# Editing a nanobody against a Methylobacterium PC4-domain protein

The starting design is a nanobody with no reliably predicted way of sitting on its target, a Methylobacterium protein containing a transcriptional coactivator p15 (PC4) C-terminal domain. All structures and outcomes here are computed predictions, and real binding may differ.

Target sequence: MTEPRTFCSIRKGNSEEIRVRLAEYRGAAFVDIRAFAPVRHKGGEPVPTRNGVCISRLRLRELIVGLQAIEREEGGR

Starting nanobody: QVQLQESGGGLEQPGGSLRLSCATSGVDLDDYFMGWYRQAPGKQRELVATFIYGGNPIYADFVEGRFTISRDNAKNTVYLQMNGLRPEDTAVYYCHAERWDYSTGEIYEYWGQGTQVTVSS

Numbering runs sequentially along each chain rather than by an antibody scheme. Target residues are marked as such; all others are the nanobody's. Each variant is made from and compared with the working design, the best so far, and its edits carry forward only if it improves on that design.

## 1. Positions 53 and 59

Q: This variant has threonine in place of Tyr53 and proline in place of Tyr59, both in CDR2, where no contacts can yet be assigned. Is it a weaker or stronger predicted partner for the target?

A: Weaker, it appears. Its placement is also uncertain, so contacts offer no explanation.

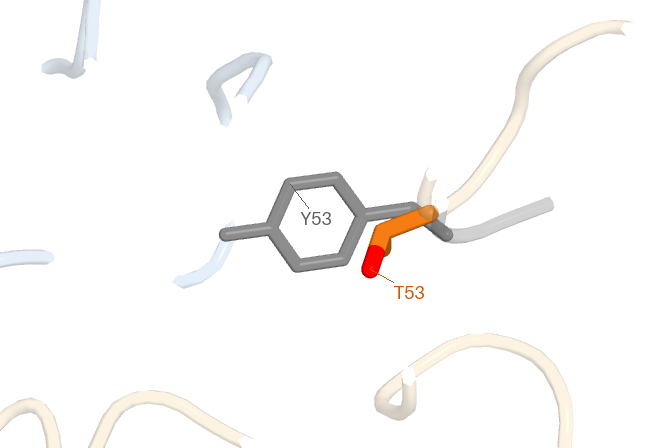
Threonine in place of Tyr53, with the old binder laid onto the new pose; close-ups show old side chains gray, new ones orange and target residues blue, though none is near enough here. Here and below, any dashes link polar atoms that lie close in one sampled model; a bond that most other predictions lack is treated as absent in the text.

## 2. Positions 56 and 58

Q: CDR2 still has no dependable contacts. With threonine in place of Asn56 and leucine in place of Ile58, does predicted binding go down?

A: No, it rises sharply, and this becomes the working design. A credible pose emerges: Thr56 hydrogen-bonds to target Arg34 and rests against target Val53 and Cys54, while Leu58 nestles among target Tyr25, Ala28, Phe30 and Cys54. Threonine's hydroxyl and methyl may suit the polar edge of this hydrophobic patch, and leucine its middle, but their shares cannot be separated here.

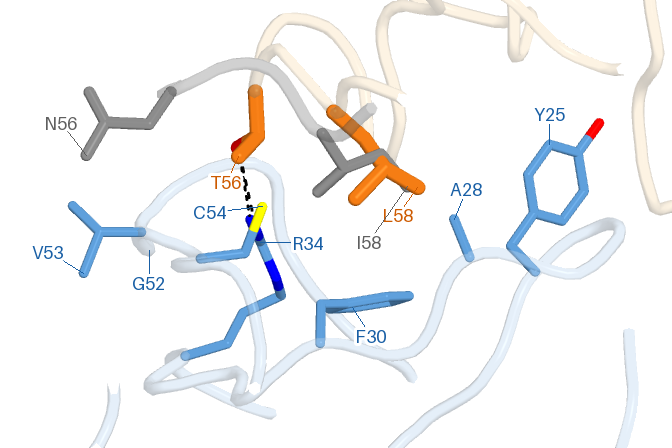
Threonine in place of Asn56 and leucine in place of Ile58, with target Tyr25, Phe30, Arg34 and Cys54.

## 3. Positions 30 and 53

Q: Asp30 in CDR1 forms a salt bridge with target Arg50. Tyr53 hydrogen-bonds to target Arg21 and lies against target Arg34 and Pro48. Can methionine in place of Asp30 and phenylalanine in place of Tyr53 be considered beneficial?

A: No, they are predicted to be very detrimental, and the pose becomes unreliable. Losing a carboxylate and a hydroxyl probably deprives the target's arginines of polar partners.

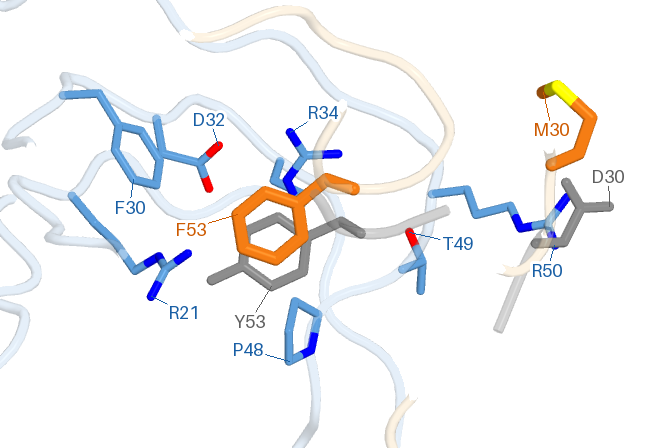
Methionine in place of Asp30 and phenylalanine in place of Tyr53, with target Arg21, Arg34 and Arg50.

## 4. Positions 52 and 100

Q: Ile52 in CDR2 touches target Phe30, and Trp100 in CDR3 touches target Met1. Do phenylalanine in place of Ile52 and methionine in place of Trp100 make a weaker or stronger partner?

A: Much weaker, the prediction suggests, with no trustworthy placement. A ring at 52 may crowd the hydrophobic patch, although either edit could be responsible.

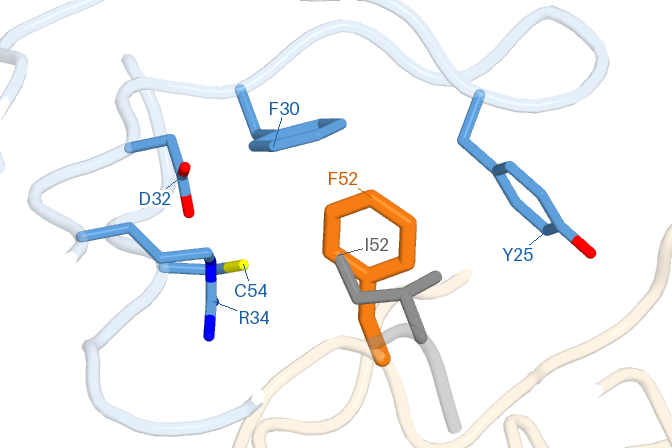
Phenylalanine in place of Ile52, with target Tyr25, Phe30 and Cys54.

## 5. Positions 30 and 53

Q: Asp30 pairs with target Arg50, and Tyr53 meets target Arg21, Arg34 and Pro48. With tyrosine in place of Asp30 and lysine in place of Tyr53, does modelled binding drop?

A: Yes, steeply, and no convincing pose remains. Removing a negative charge while adding a positive one is probably a poor match for this arginine-rich surface.

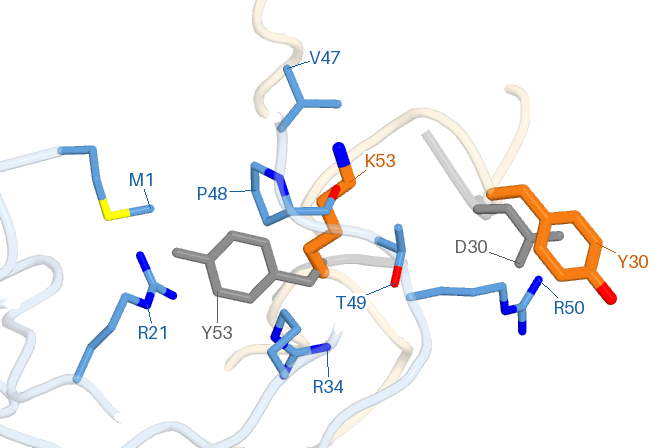
Tyrosine in place of Asp30 and lysine in place of Tyr53, laid onto the earlier pose, with target Arg21, Arg34 and Arg50.

## 6. Positions 53, 56, 58 and 102

Q: Tyr53 and Thr56 hydrogen-bond to target Arg21 and Arg34 respectively, Leu58 occupies the hydrophobic patch, and Tyr102 in CDR3 touches target Val47 and Pro48. Is it beneficial to put phenylalanine in place of Tyr53, asparagine in place of Thr56, isoleucine in place of Leu58 and arginine in place of Tyr102?

A: No, the set is predicted to be detrimental. Both hydrogen bonds disappear, and Ile58 misses target Cys54. Arg102 makes a backbone hydrogen bond with target Arg40 but brings like charges together. These costs seem to outweigh new salt bridges from Asp28 and Asp31 to target Arg50 and a hydrogen bond from Tyr37 to target Tyr25.

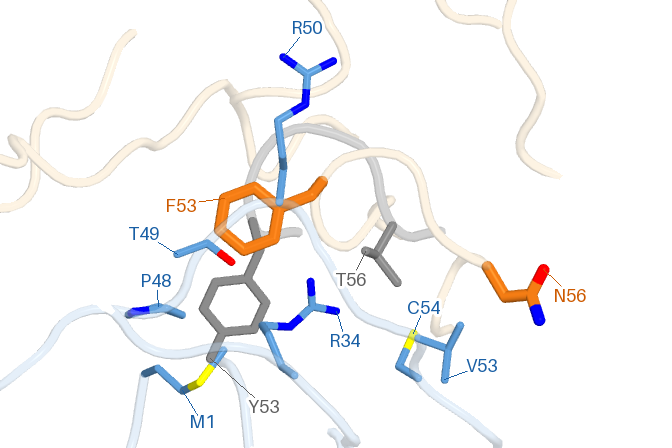
Phenylalanine in place of Tyr53 and asparagine in place of Thr56, with target Arg34, Pro48, Arg50 and Cys54.

## 7. Positions 34 and 100

Q: Met34 in CDR1 has no steady target contact, while Trp100 lies against target Met1. With valine in place of Met34 and arginine in place of Trp100, is the nanobody a weaker or stronger partner?

A: Stronger, by the prediction, so both edits join the working design. Val34 stays off the target, Arg100 just grazes target Tyr25, and Ile52 now reaches that ring too. The closer fit of Ile52 may help, but neither edit can take the credit alone.

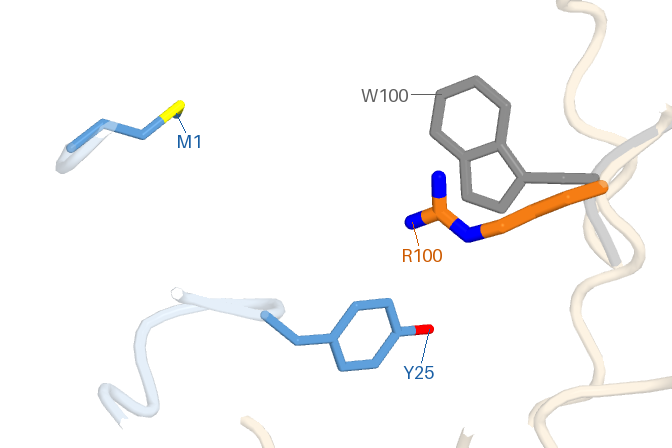
Arginine in place of Trp100, with target Met1 and Tyr25.

## 8. Positions 57 and 104

Q: Pro57 in CDR2 only brushes target Cys54, and Thr104 in CDR3 makes no lasting contact. Does predicted binding fall with glutamate in place of Pro57 and serine in place of Thr104?

A: No, it stays about level, and the edits are not kept. Glu57 brushes the same cysteine and Ser104 remains free, so both positions seem peripheral.

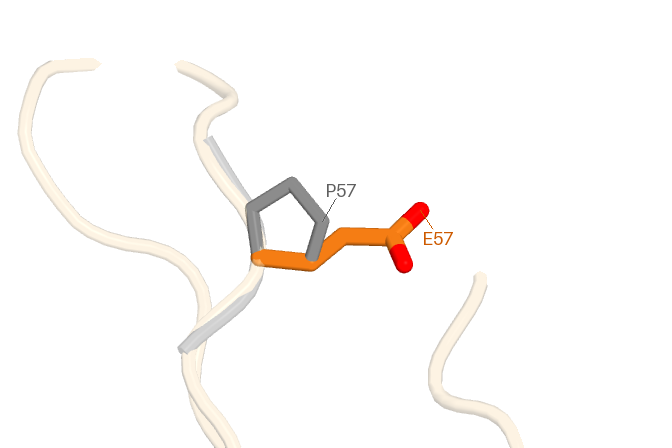
Glutamate in place of Pro57, with no target residue near enough to draw.

## 9. Positions 57, 101, 103 and 106

Q: Pro57 and Ser103 lightly touch target Cys54 and His41 respectively; Asp101 and Glu106 have no steady contacts. Can glutamate in place of Pro57, glutamate in place of Asp101, glycine in place of Ser103 and lysine in place of Glu106 count as beneficial?

A: Yes, they are predicted to help, and all four enter the working design. Glu57 still skims target Cys54, and the three new CDR3 residues make no steady contact, leaving the gain unexplained. Since Glu57 was part of the neutral variant 8, a change in CDR3 shape or charge is a plausible cause.

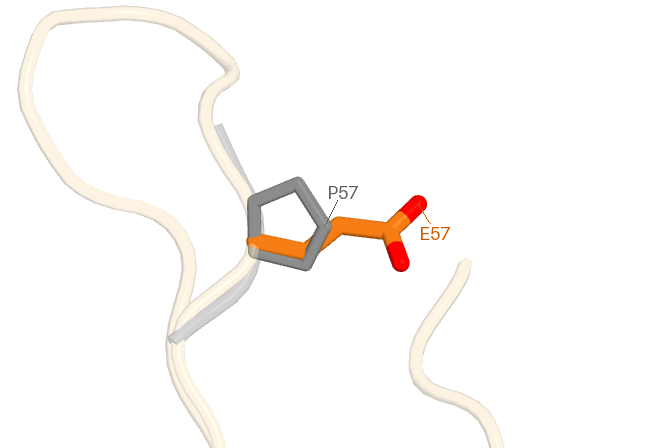
Glutamate in place of Pro57, with no target residue within drawing range.

## 10. Positions 59 and 100

Q: Tyr59 grazes target Ala28, and Arg100 now rests against target Met1. Do isoleucine in place of Tyr59 and threonine in place of Arg100 give a weaker or stronger partner?

A: Weaker, as modelled. Neither new residue holds a contact, and Tyr102 leaves target Val47, though Glu64 gains a salt bridge with target Arg59. The shorter side chains may simply lack reach.

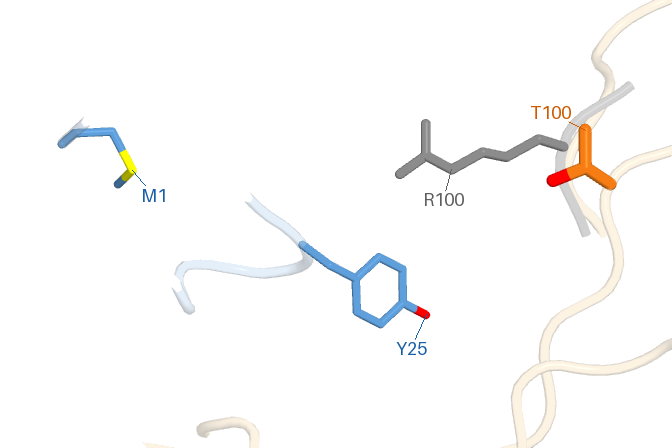
Threonine in place of Arg100, with target Met1 and Tyr25.

## 11. Positions 33 and 56

Q: Phe33 in CDR1 lies against target Tyr25, while Thr56 engages target Arg34, Val53 and Cys54. With tyrosine in place of Phe33 and asparagine in place of Thr56, does expected binding decline?

A: Yes, it declines. Tyr33 keeps the ring contact, and Asn56 keeps the hydrogen bond to target Arg34 but loses target Val53, perhaps for want of threonine's methyl. Ile52 and Tyr53 gain contacts, yet framework Asp61 loses its hydrogen bond to target Ser56.

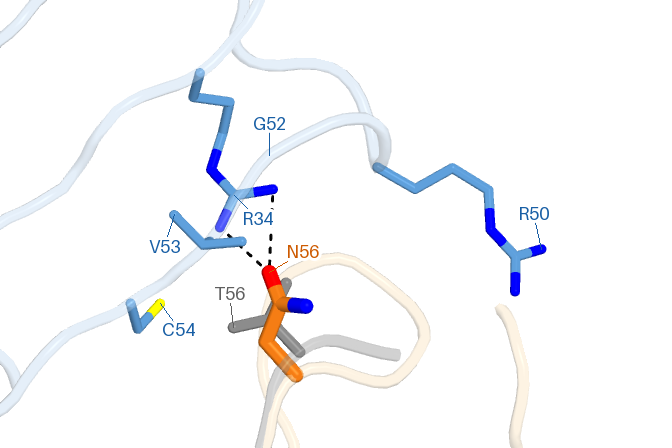
Asparagine in place of Thr56, with target Arg34, Val53 and Cys54.

## 12. Positions 52 and 54

Q: Ile52 sits against target Tyr25 and Phe30, and neighbouring Gly54 skims target Arg50. Are tyrosine in place of Ile52 and glutamate in place of Gly54 beneficial?

A: No, the predicted harm is large. Tyr52 adds target Cys54, and Glu54 touches target Arg50 without forming a salt bridge. Meanwhile Asp30, Tyr53 and Thr56 lose their polar links to the target's arginines. The added bulk probably pushes CDR2 out of alignment.

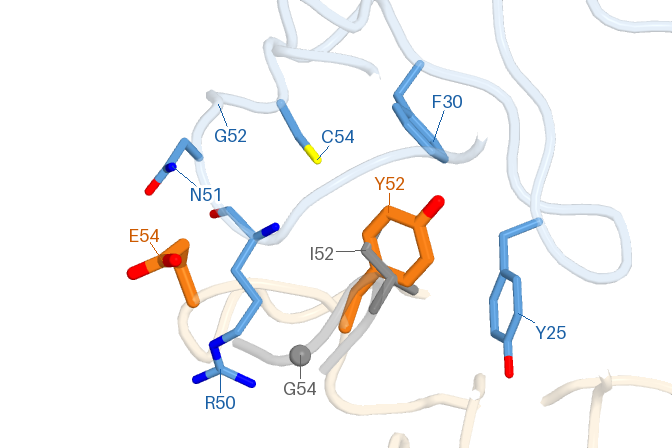
Tyrosine in place of Ile52 and glutamate in place of Gly54, with target Tyr25, Phe30 and Arg50.

## 13. Positions 53 and 58

Q: Tyr53 hydrogen-bonds to target Arg21, and Leu58 contacts target Tyr25, Ala28 and Phe30. Do phenylalanine in place of Tyr53 and isoleucine in place of Leu58 make a weaker or stronger partner?

A: Far weaker, it is predicted, and the pose is no longer dependable. The hydroxyl and leucine's shape may both matter. Variant 6 kept a pose with these same edits, so their cost seems to depend on the surrounding sequence.

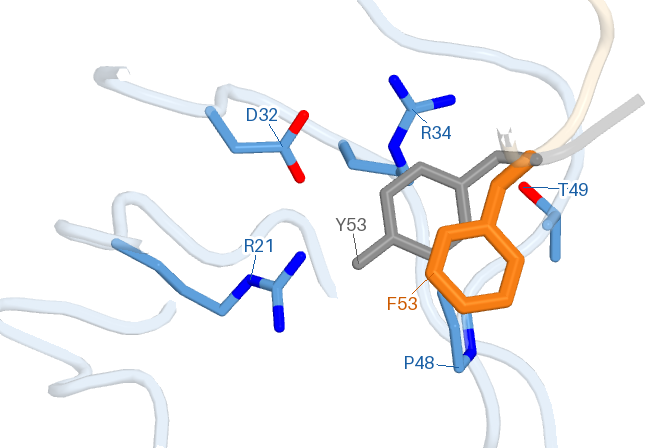
Phenylalanine in place of Tyr53, laid onto the earlier pose, with target Arg21, Arg34 and Pro48.

## 14. Positions 53 and 96

Q: Tyr53 spans target Arg21, Arg34 and Pro48, while His96 in CDR3 brushes target Tyr25 and Arg26. With aspartate in place of Tyr53 and glutamine in place of His96, does computed binding go down?

A: Yes, a long way. Gln96 touches as lightly as histidine did, and Asp53 forms a salt bridge with target Arg34. However, the nanobody shifts: Thr56 trades that arginine for the backbone of target Cys54, and Asp30 and Asp61 lose their polar links. Charge alone apparently cannot replace tyrosine's reach and flat ring.

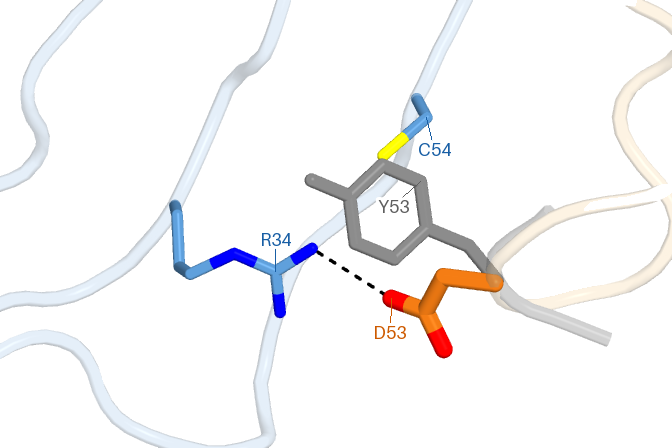
Aspartate in place of Tyr53, with the old binder laid onto the new pose, near target Arg34 and Cys54.

## 15. Positions 52 and 104

Q: Ile52 touches target Tyr25 and Phe30; Thr104 has no steady partner. Can leucine in place of Ile52 and serine in place of Thr104 be regarded as beneficial?

A: No, they are predicted to be highly detrimental, leaving the placement uncertain. Ser104 was tolerated in variant 8, so suspicion falls on Leu52. Leucine matches isoleucine in size, but branches farther from the backbone and may fit these rings poorly.

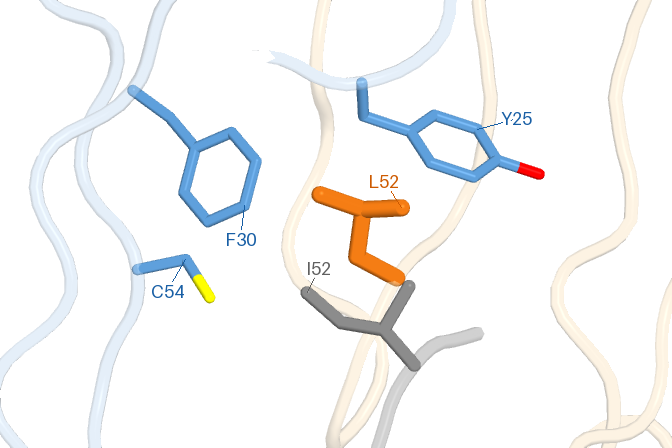
Leucine in place of Ile52, with target Tyr25, Phe30 and Cys54.

## 16. Positions 52, 56, 58 and 104

Q: Ile52 and Leu58 share the hydrophobic patch, Thr56 bonds to target Arg34, and Thr104 is free. With leucine in place of Ile52, asparagine in place of Thr56, isoleucine in place of Leu58 and serine in place of Thr104, is the partner weaker or stronger?

A: Much weaker, the model indicates, without a credible pose. The edits of variant 15 already did this, so little can be learned about positions 56 and 58.

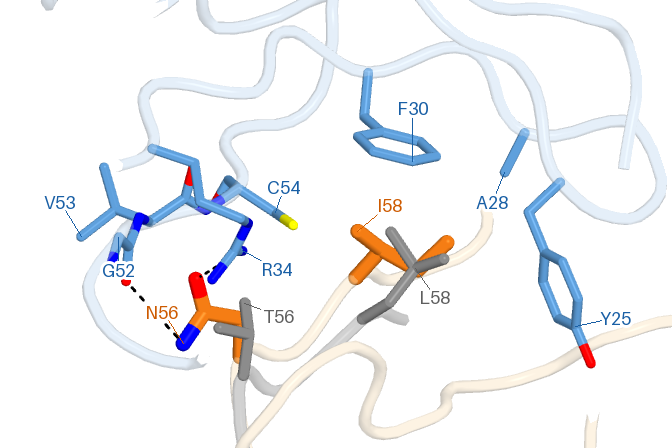
Asparagine in place of Thr56 and isoleucine in place of Leu58, with target Tyr25, Phe30, Arg34 and Cys54.

## 17. Positions 30 and 98

Q: Asp30 pairs with target Arg50. Glu98 in CDR3 pairs with target Arg26 and hydrogen-bonds to target Tyr25. Does predicted binding fall with arginine in place of Asp30 and alanine in place of Glu98?

A: Yes, severely, and the nanobody has no settled position. Both acidic anchors are gone, and Arg30 would likely repel target Arg50.

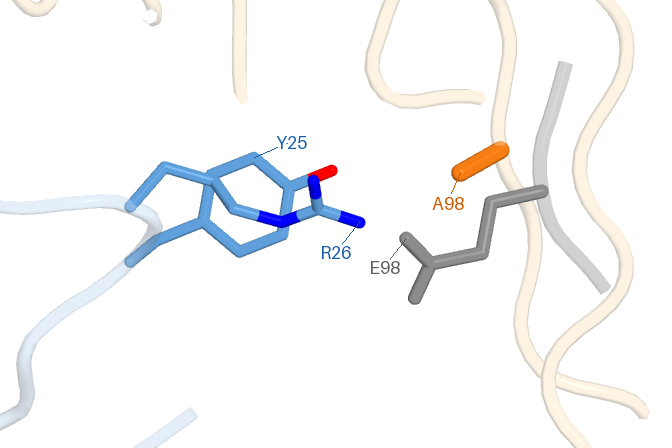
Alanine in place of Glu98, with target Tyr25 and Arg26.

## 18. Positions 33 and 58

Q: Phe33 and Leu58 both meet target Tyr25, and Leu58 also touches target Ala28 and Phe30. Are tyrosine in place of Phe33 and isoleucine in place of Leu58 beneficial?

A: No, the expected loss is large. Tyr33 keeps its contact, but Ile58 trades target Tyr25 and Ala28 for Cys54, and Asp61 parts from target Ser56 and Leu58. Variant 11 also carried Tyr33 and suffered less, suggesting that Ile58 is costlier than Asn56.

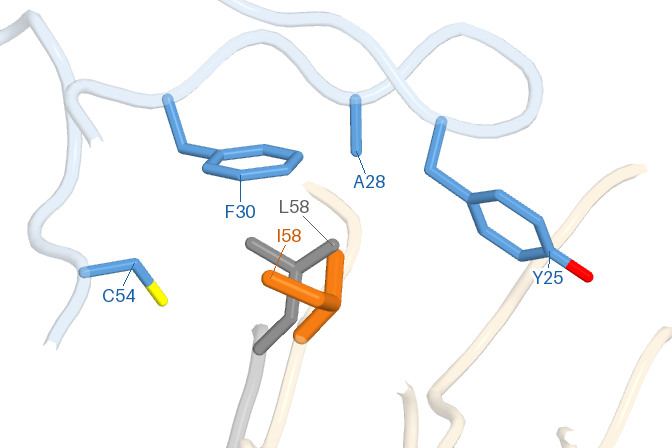
Isoleucine in place of Leu58, with target Tyr25, Ala28, Phe30 and Cys54.

## 19. Positions 100 and 102

Q: Arg100 rests on target Met1, and Tyr102 on target Val47. Do leucine in place of Arg100 and leucine in place of Tyr102 make a weaker or stronger partner?

A: Far weaker, in the prediction. Neither leucine holds a contact, so reach may matter more here than hydrophobicity.

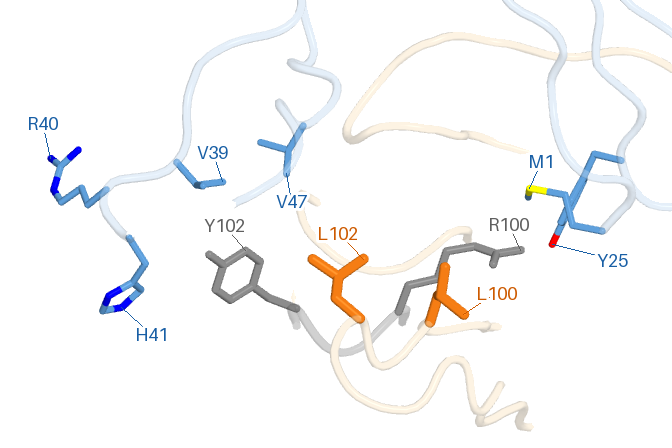
Leucine in place of both Arg100 and Tyr102, with target Met1, Tyr25 and Val47.

## The resulting design

The best design is variant 9, carrying Val34, Thr56, Glu57, Leu58, Arg100, Glu101, Gly103 and Lys106. It is predicted to bind far better than the start, with moderate confidence in its interface.

Final nanobody: QVQLQESGGGLEQPGGSLRLSCATSGVDLDDYFVGWYRQAPGKQRELVATFIYGGTELYADFVEGRFTISRDNAKNTVYLQMNGLRPEDTAVYYCHAERREYGTGKIYEYWGQGTQVTVSS

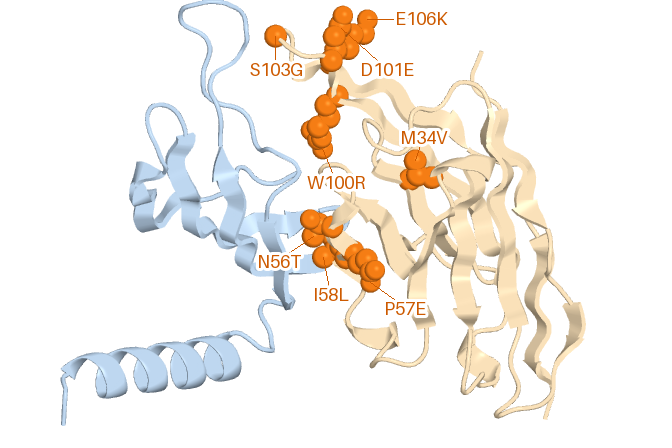
The whole final complex, with the target pale blue, the binder pale orange and side chains that differ from the start as orange spheres.

## What this target wants

The predictions favor a closely fitted hydrophobic centre: Ile52 and Leu58 against target Tyr25 and Phe30, with Phe33 alongside. Around it, they favor polar partners for the target's arginines: Asp30 for Arg50, Tyr53 for Arg21, Thr56 for Arg34, and Glu98 and Glu109 for Arg26. Framework Asp61 adds a hydrogen bond to target Ser56, while the large side chains of Arg100 and Tyr102 reach target Met1 and Val47.

They disfavor swapping leucine and isoleucine at 52 or 58, adding bulk at 52 and 54, replacing Tyr53, removing the acids at 30 and 98, and shortening 100 and 102. Positions 57 and 104 look more forgiving. Because every variant combined edits, these preferences for individual positions remain inferences.